Scientist: The target is disks large-associated protein 4-like, from Macrobrachium: METRTKEIEQEKDGSLFLRIVEKEVTELRELINTAESDLGTFGDQVSEEVQGKVLAAIGKARLLSSQKIEQFRGLCQQNIDGPKGDEPAIIAADLAGFWDMVSIQVDNVRQLFKEVGDLKNKG

The starting minibinder is: SLLEKVRKYRRENPGISAEKFKEFLHKLIKDEGYMSHSTRLQLDFVFSDGEINMQVVEKMVERVLAQ

Backbone model:
């Protein structure tokens, strides 16, 4: 485990970030599926406010996966492919910056799921 | 500081559109001498969903200042 972590810390490029982002997308999908299942099971037993928060968390997770993460994948691919024509290169440091920004949004979505996370305890 | 100016502008303009806020940031960063191709890409990325997320905006500004 730690050996792969050390290799990641030395150089983070488009291929590495693609692997990282696929793990995050899988985890977001699991959070969505759980929240949708809980809503189906207990949704009519909770307040409209709680129901709205669950739906908002699901919507934000889907939007993050389909827009920001998709854009980030494109940037990772540009790093892998190298610059085309007169375009400036996208380097590993650029990807790290973009990932810092995506990570904030991923963390915000994870927190939303935690806050609404156990509808079965409210029911 | 650059970060303080960004925070102040957001507080003073709570209803501002993402497009107008991006224009403000672009001008501010350029006027302060921090604009680069990398920073322009970050601006486009931060505002690509049409929303203002100040945690993300502030992270971008911090990275700009660290360059």
């Amino acid at each position: 485990m730690e050996t792969r972590t050390k290799e990641i810390e030395q150089e983070k490029d488009g291929s590495l970030f693609l692997r990282i982002v696929e793990k995050e997308v899988t985890e977001l999908r699991e959070l969505i599926n759980t929240a949708e299942s809980d809503l189906g099971t207990f949704g009519d037993q909770v307040s409209e406010e709680v129901q709205g928060k669950v739906l908002a968390a699901i919507g934000k997770a889907r939007l993050l996966s389909s827009q920001k993460i998709e854009q980030f994948r494109g940037l990772c691919q540009q790093n892998i492919d190298g610059p085309k024509g007169d375009e400036p290169a996208i380097i590993a440091a650029d990807l790290a910056g973009f990932w810092d920004m995506v990570s904030i949004q991923v963390d915000n979505v994870r927190q939303l799921f935690k806050e609404v996370g156990d509808l079965k305890n409210k029911g | 500081s650059l970060l303080e100016k960004v925070r102040k502008y957001r507080r003073e303009n709570p209803g501002i559109s993402a497009e107008k806020f991006k224009e403000f940031l672009h001008k501010l960063i350029k006027d302060e001498g921090y604009m680069s191709h990398s920073t322009r890409l970050q601006l486009d990325f931060v505002f690509s969903d049409g929303e203002i997320n100040m945690q993300v905006v502030e992270k971008m500004v911090e990275r700009v200042l660290a360059q």

Colleague: All the structures and binding outcomes here are computed predictions, not measurements.

Scientist: What does the first trial, Arg63His, do to the binder?

Colleague: Arg63, in helix 4, lies against the target's Gly97, hydrogen-bonds to its Ala93 backbone and forms a salt bridge with its Asp100. The mutant is superior by the score and becomes the running best. His63 rests on Gly97 and Asp100, hydrogen-bonding to the latter, while the binder's Asn53 gains a hydrogen bond to the target's Asn108. A more compact side chain may suit this spot.

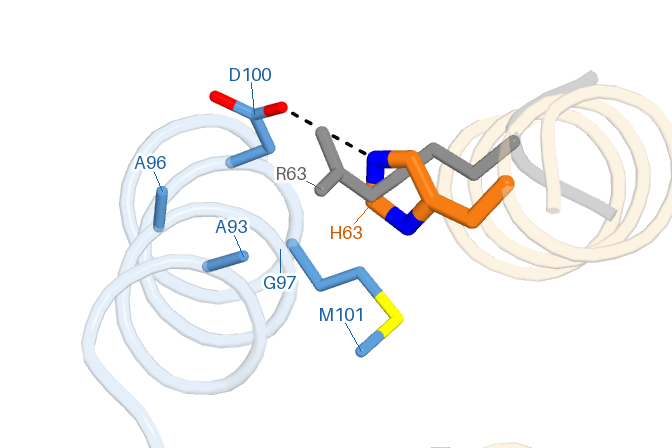
Arg63His near the target's Ala93, Gly97 and Asp100, with the old side chain gray, the new one orange and target residues blue. Each close-up shows one of several predicted models, with close polar atoms joined by dashes; only those that persist from model to model count as bonds in the text.

Scientist: What about Phe45Gln + Phe47Tyr + Asn53Tyr?

Colleague: Phe45, in helix 3, nestles among the target's Lys68, Gln71, Phe72, Leu75, Phe98, Met101 and Val102. Phe47 grazes Lys68, and Asn53 bonds to Asn108. Together, the mutations are expected to reduce affinity greatly. The binder shifts, Gln45 retains only Phe98, Tyr47 still grazes Lys68, and Tyr53 has no stable partner. Losing the ring from a largely hydrophobic patch is a plausible cause, though not an isolated one.

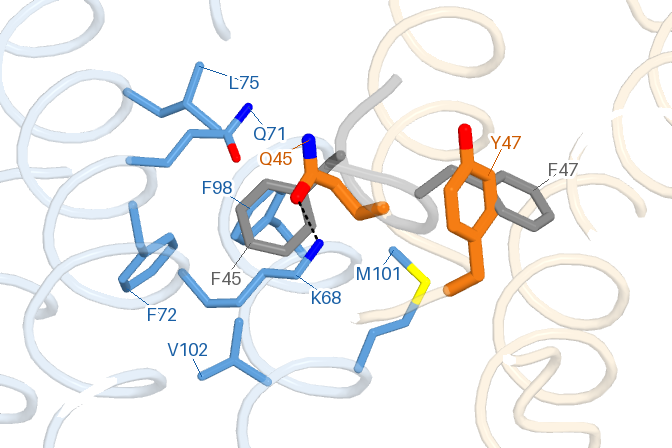
Phe45Gln and Phe47Tyr, with target residues including Lys68, Phe72 and Phe98.

Scientist: And Ser38Lys, also in helix 3?

Colleague: Ser38 hydrogen-bonds to the target's Asp94. Lysine is expected to enhance affinity, and it joins the running best. It forms a salt bridge with Asp94 and a hydrogen bond to the target's Ala89 backbone, so both charge and reach probably help.

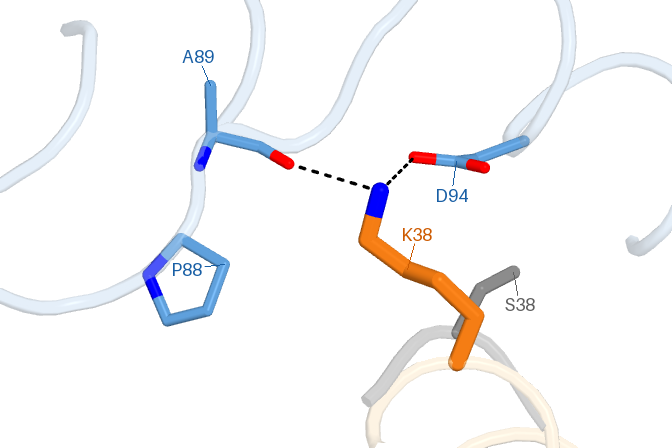
Ser38Lys beside the target's Pro88, Ala89 and Asp94.

Scientist: What happens with Asp31Lys?

Colleague: Asp31, in helix 2, has no lasting contact with the target. The score is essentially unchanged, so aspartate stays. Lys31 finds no partner either, which likely explains why reversing the charge matters little.

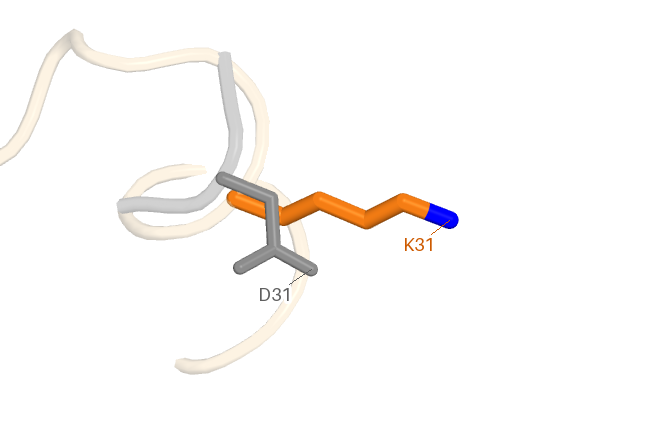
Asp31Lys, with no target residue close enough to draw.

Scientist: How does Arg40Gln + Gln42Lys + His63Leu fare?

Colleague: Arg40 makes no stable target contact, Gln42 lies on the target's Phe98 and Met101, and His63 meets Gly97 and Asp100. This design is superior by the score, and all three mutations carry forward. Gln40 remains unengaged, Lys42 keeps the same partners, and Leu63 covers Gly97 and Met101. The binder's Lys59 also gains a salt bridge with Asp100. Nonpolar packing beside that new charge pair may help, but no single mutation can take the credit.

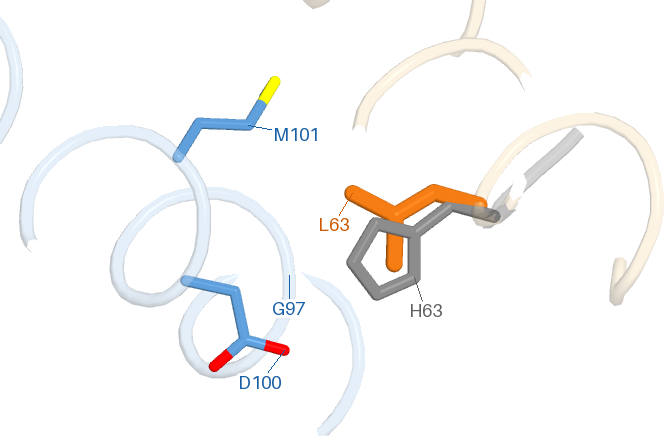
His63Leu with the target's Gly97, Asp100 and Met101.

Scientist: What of Lys38Arg + Gln55Asp + Leu63Phe?

Colleague: Lys38 holds Asp94 and the Ala89 backbone, Gln55 touches the target's Ile104 and bonds to Asn108, and Leu63 covers Gly97 and Met101. The combination is inferior by the score. Arg38 keeps the salt bridge but loses the backbone bond, and Asp55 leaves Ile104. Phe63 spreads onto Asp100, whose salt bridge with Lys59 disappears. Any of these losses could contribute.

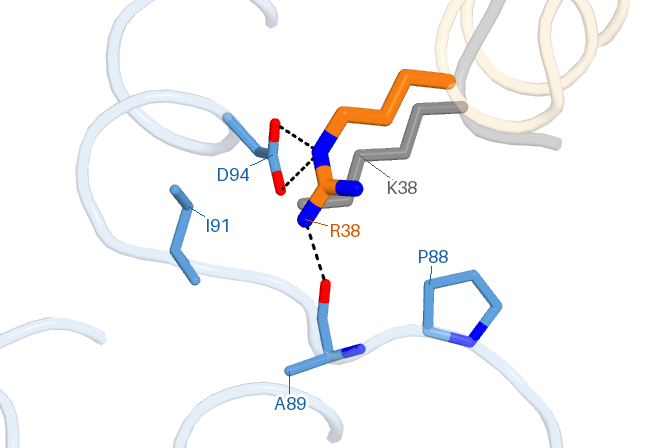
Lys38Arg near the target's Ala89 and Asp94.

Scientist: Does His37Met change anything?

Colleague: His37 leans on Pro88, in a target loop. The two designs score about level, and histidine stays. Met37 leans on the same proline, suggesting that either side chain can supply this contact.

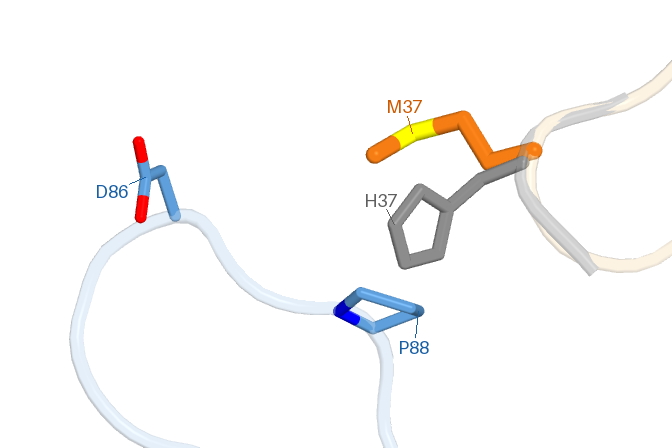
His37Met beside the target's Asp86 and Pro88.

Scientist: And Glu51Gln, in a binder loop?

Colleague: Glu51 only brushes the target's Lys60. Predicted affinity is much the same, so the running best stands. Gln51 brushes the target's Leu63 instead, and both contacts seem too marginal to matter.

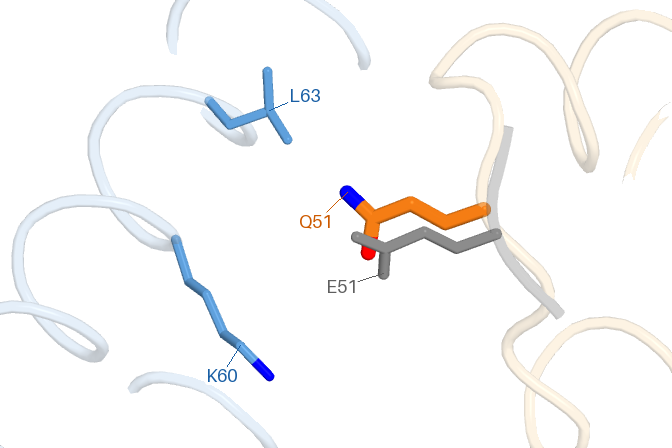
Glu51Gln with the target's Lys60 and Leu63.

Scientist: What does Phe45Glu do?

Colleague: In the running best, Phe45 sits against Lys68, Gln71, Phe72, Phe98 and Val102, with a backbone hydrogen bond to Lys68. Glutamate is expected to reduce affinity. The backbone bond survives, but the packing goes, as does a hydrogen bond from the binder's Asp49 to the target's Gln105. A charged group is probably a poor match for these greasy neighbors, even with Lys68 nearby.

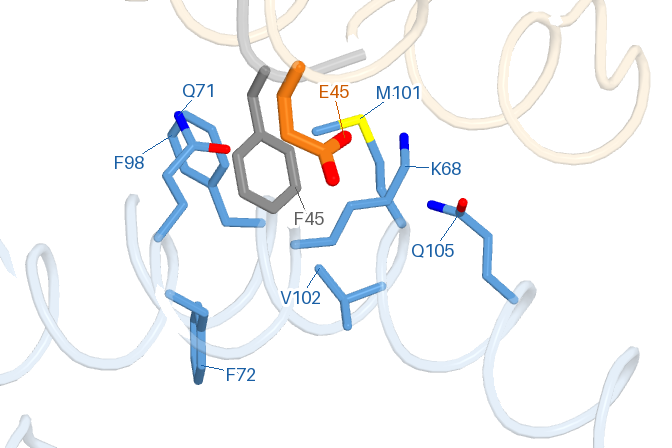
Phe45Glu among target residues including Lys68, Phe72, Phe98 and Val102.

Scientist: How about Glu51Gly?

Colleague: That removes the side chain skimming the target's Lys60. The score hardly moves, and glutamate stays. Gly51 has no stable contact, so this side chain appears dispensable. Asp49 loses its bond to Gln105 here too, suggesting that this loss alone costs little.

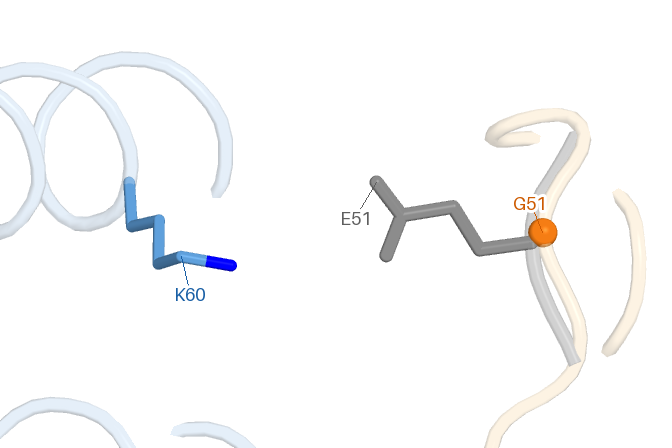
Glu51Gly near the target's Lys60.

Scientist: What comes of Lys38Phe + Lys42Arg + Phe45Leu?

Colleague: Lys38 engages Asp94 and Ala89, Lys42 lies on Phe98 and Met101, and Phe45 fills the patch around Phe72. The result is far inferior by the score. Phe38 touches Asp94 but has neither the salt bridge nor the bond to Ala89. Arg42 keeps the lysine's partners, and Leu45 misses Phe72. I suspect the lost polar contacts at 38, though this trial cannot separate the mutations.

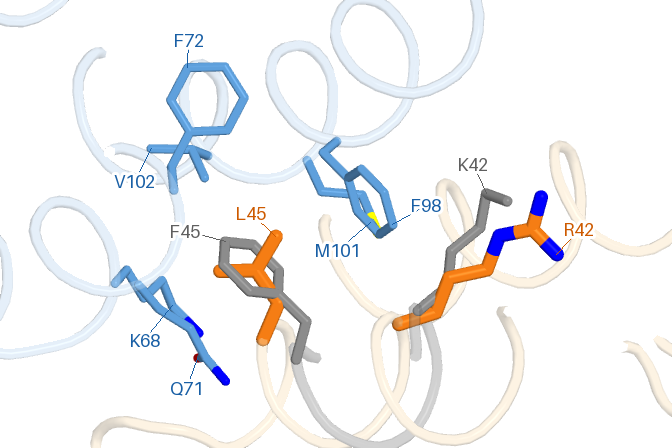
Phe45Leu and Lys42Arg, with target residues including Phe72, Phe98 and Met101.

Scientist: Then what about Phe45Leu alone?

Colleague: It replaces the same ring that touches Phe72, Phe98 and Val102. Expected affinity is about equal, and phenylalanine stays. Leu45 gives up Phe72 but adds Met101 and keeps the other partners, so a sizable hydrophobic side chain seems sufficient. The previous large drop therefore points to the mutations at 38 or 42, or to their combination with leucine.

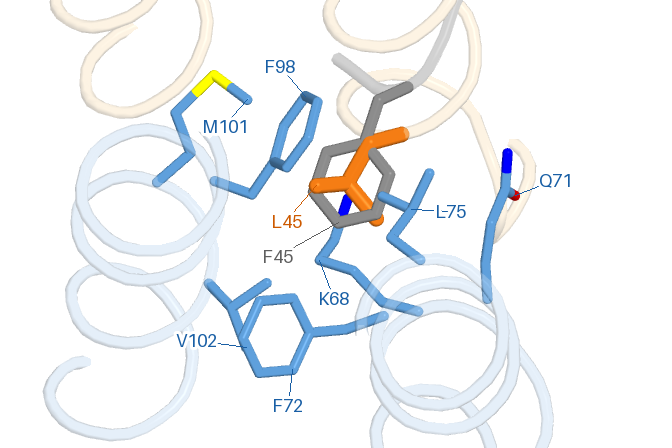
Phe45Leu with target residues including Phe72, Phe98, Met101 and Val102.

Scientist: And Gln55Asp by itself?

Colleague: Gln55, in helix 4, rests on Ile104 and hydrogen-bonds to Asn108. The score shows no real difference, so the running best is unchanged. The shorter Asp55 scarcely reaches either residue, and Phe45 loses its backbone bond to Lys68. Those contacts seem expendable, and Asp55 alone does not explain the earlier setback alongside Arg38 and Phe63.

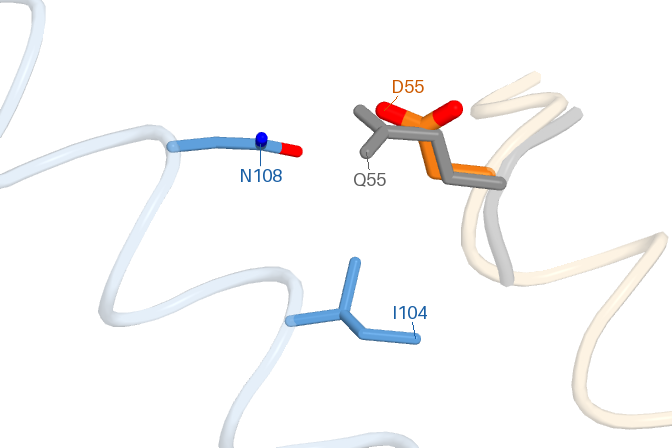
Gln55Asp beside the target's Ile104 and Asn108.

Scientist: Where does Lys38His + Ser48Glu + Asp49His land?

Colleague: Lys38 pairs with Asp94 and bonds to Ala89. In the binder's loop, Ser48 hydrogen-bonds to Gln71, while Asp49 forms a salt bridge with Lys68 and bonds to Gln105. These mutations are expected to reduce affinity. His38 hydrogen-bonds to both old partners but lacks the salt bridge. Glu48 merely rests on Gln71, and His49 on the target's Gln67 and Lys68. The binder's Val46 and Asn53 also lose hydrogen bonds. The thinner polar network may be responsible, with each mutation's share unknown.

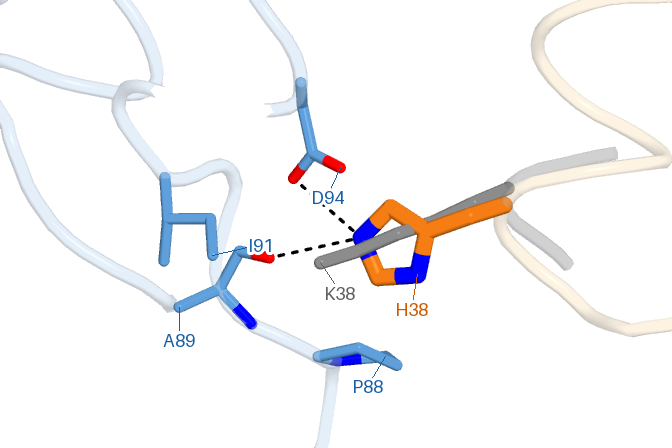
Lys38His near the target's Ala89 and Asp94.

Scientist: What if Leu63Arg restores the starting residue?

Colleague: The binder's Leu63 covers Gly97 and Met101. Arginine proves inferior by the score, so leucine stays. Arg63 touches Gly97 and pairs with Asp100, but the position loses Met101, and Lys59 loses its own bridge to Asp100. Arginine apparently just takes over an existing salt bridge while sacrificing hydrophobic contact.

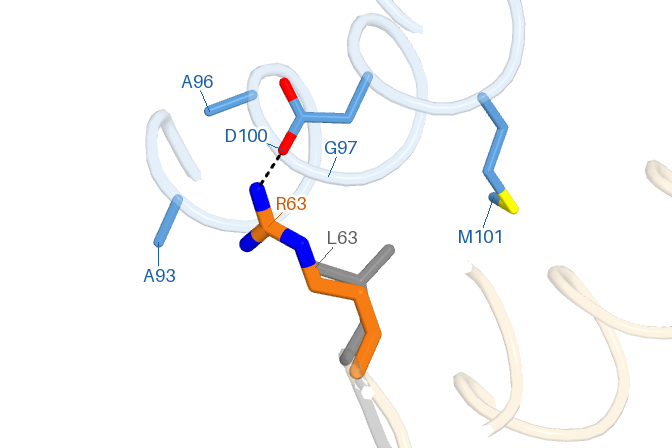
Leu63Arg with target residues including Gly97, Asp100 and Met101.

Scientist: How does Phe45Asp compare?

Colleague: Again the ring sits between Lys68, Gln71, Phe72, Phe98 and Val102. A reduction in affinity is predicted. Asp45 keeps the backbone bond but packs only against Phe98, and Asp49 lets go of Gln105. As with glutamate, an acid seems unable to replace the nonpolar bulk.

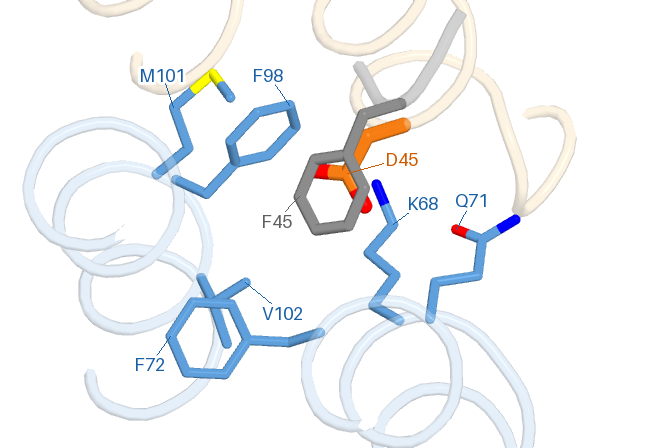
Phe45Asp among target residues including Lys68, Phe72 and Phe98.

Scientist: And Ser48Thr?

Colleague: Ser48 hydrogen-bonds to the target's Gln71. The designs are about tied by the score, and serine stays. Thr48 keeps that bond and adds packing against Gln67, Lys68 and Gln71, but Lys68 loses its links to Asp49 and the Phe45 backbone. The gains and losses may cancel.

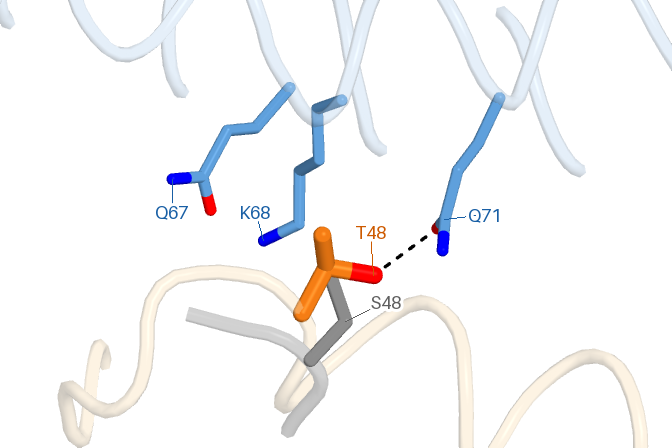
Ser48Thr beside the target's Gln67, Lys68 and Gln71.

Scientist: Which design is best overall?

Colleague: The one carrying Ser38Lys + Arg40Gln + Gln42Lys + Arg63Leu. It is far superior to the start by the score, and its interface is predicted with confidence: SLLEKVRKYRRENPGISAEKFKEFLHKLIKDEGYMSHKTQLKLDFVFSDGEINMQVVEKMVELVLAQ

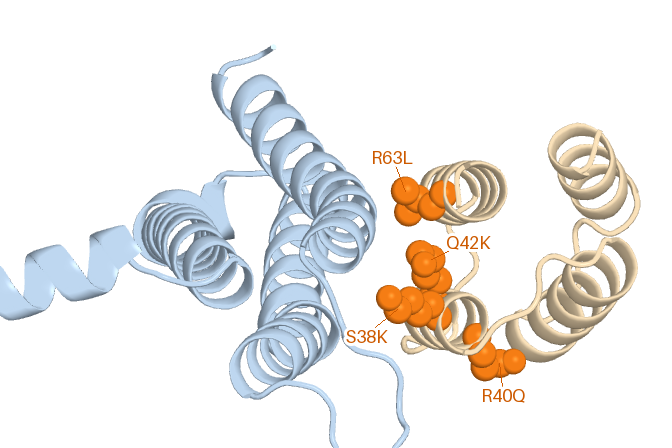
The final complex, with the target pale blue, the binder pale orange and side chains that differ from the start as orange spheres.

Scientist: So what does this target want from a binder?

Colleague: The predictions favor a large hydrophobic residue at binder position 45, phenylalanine or leucine, against the target's Phe98 and Val102. They favor lysine at 38, reaching both Asp94 and the Ala89 backbone, and leucine at 63, covering Gly97 and Met101 while Lys59 pairs with Asp100. The binder's Lys42, Val56 and Met60 also pack around Met101, and its Ser48, Asp49 and Asn53 supply polar contacts, though their individual importance is unsettled. Positions 31, 37, 48, 51 and 55 tolerate the single mutations tried.

The predictions argue against acids at 45 and arginine at 63. Designs with glutamine at 45, phenylalanine at 63, or arginine, histidine or phenylalanine at 38 also fare worse, but each carries other mutations, so those warnings are less certain.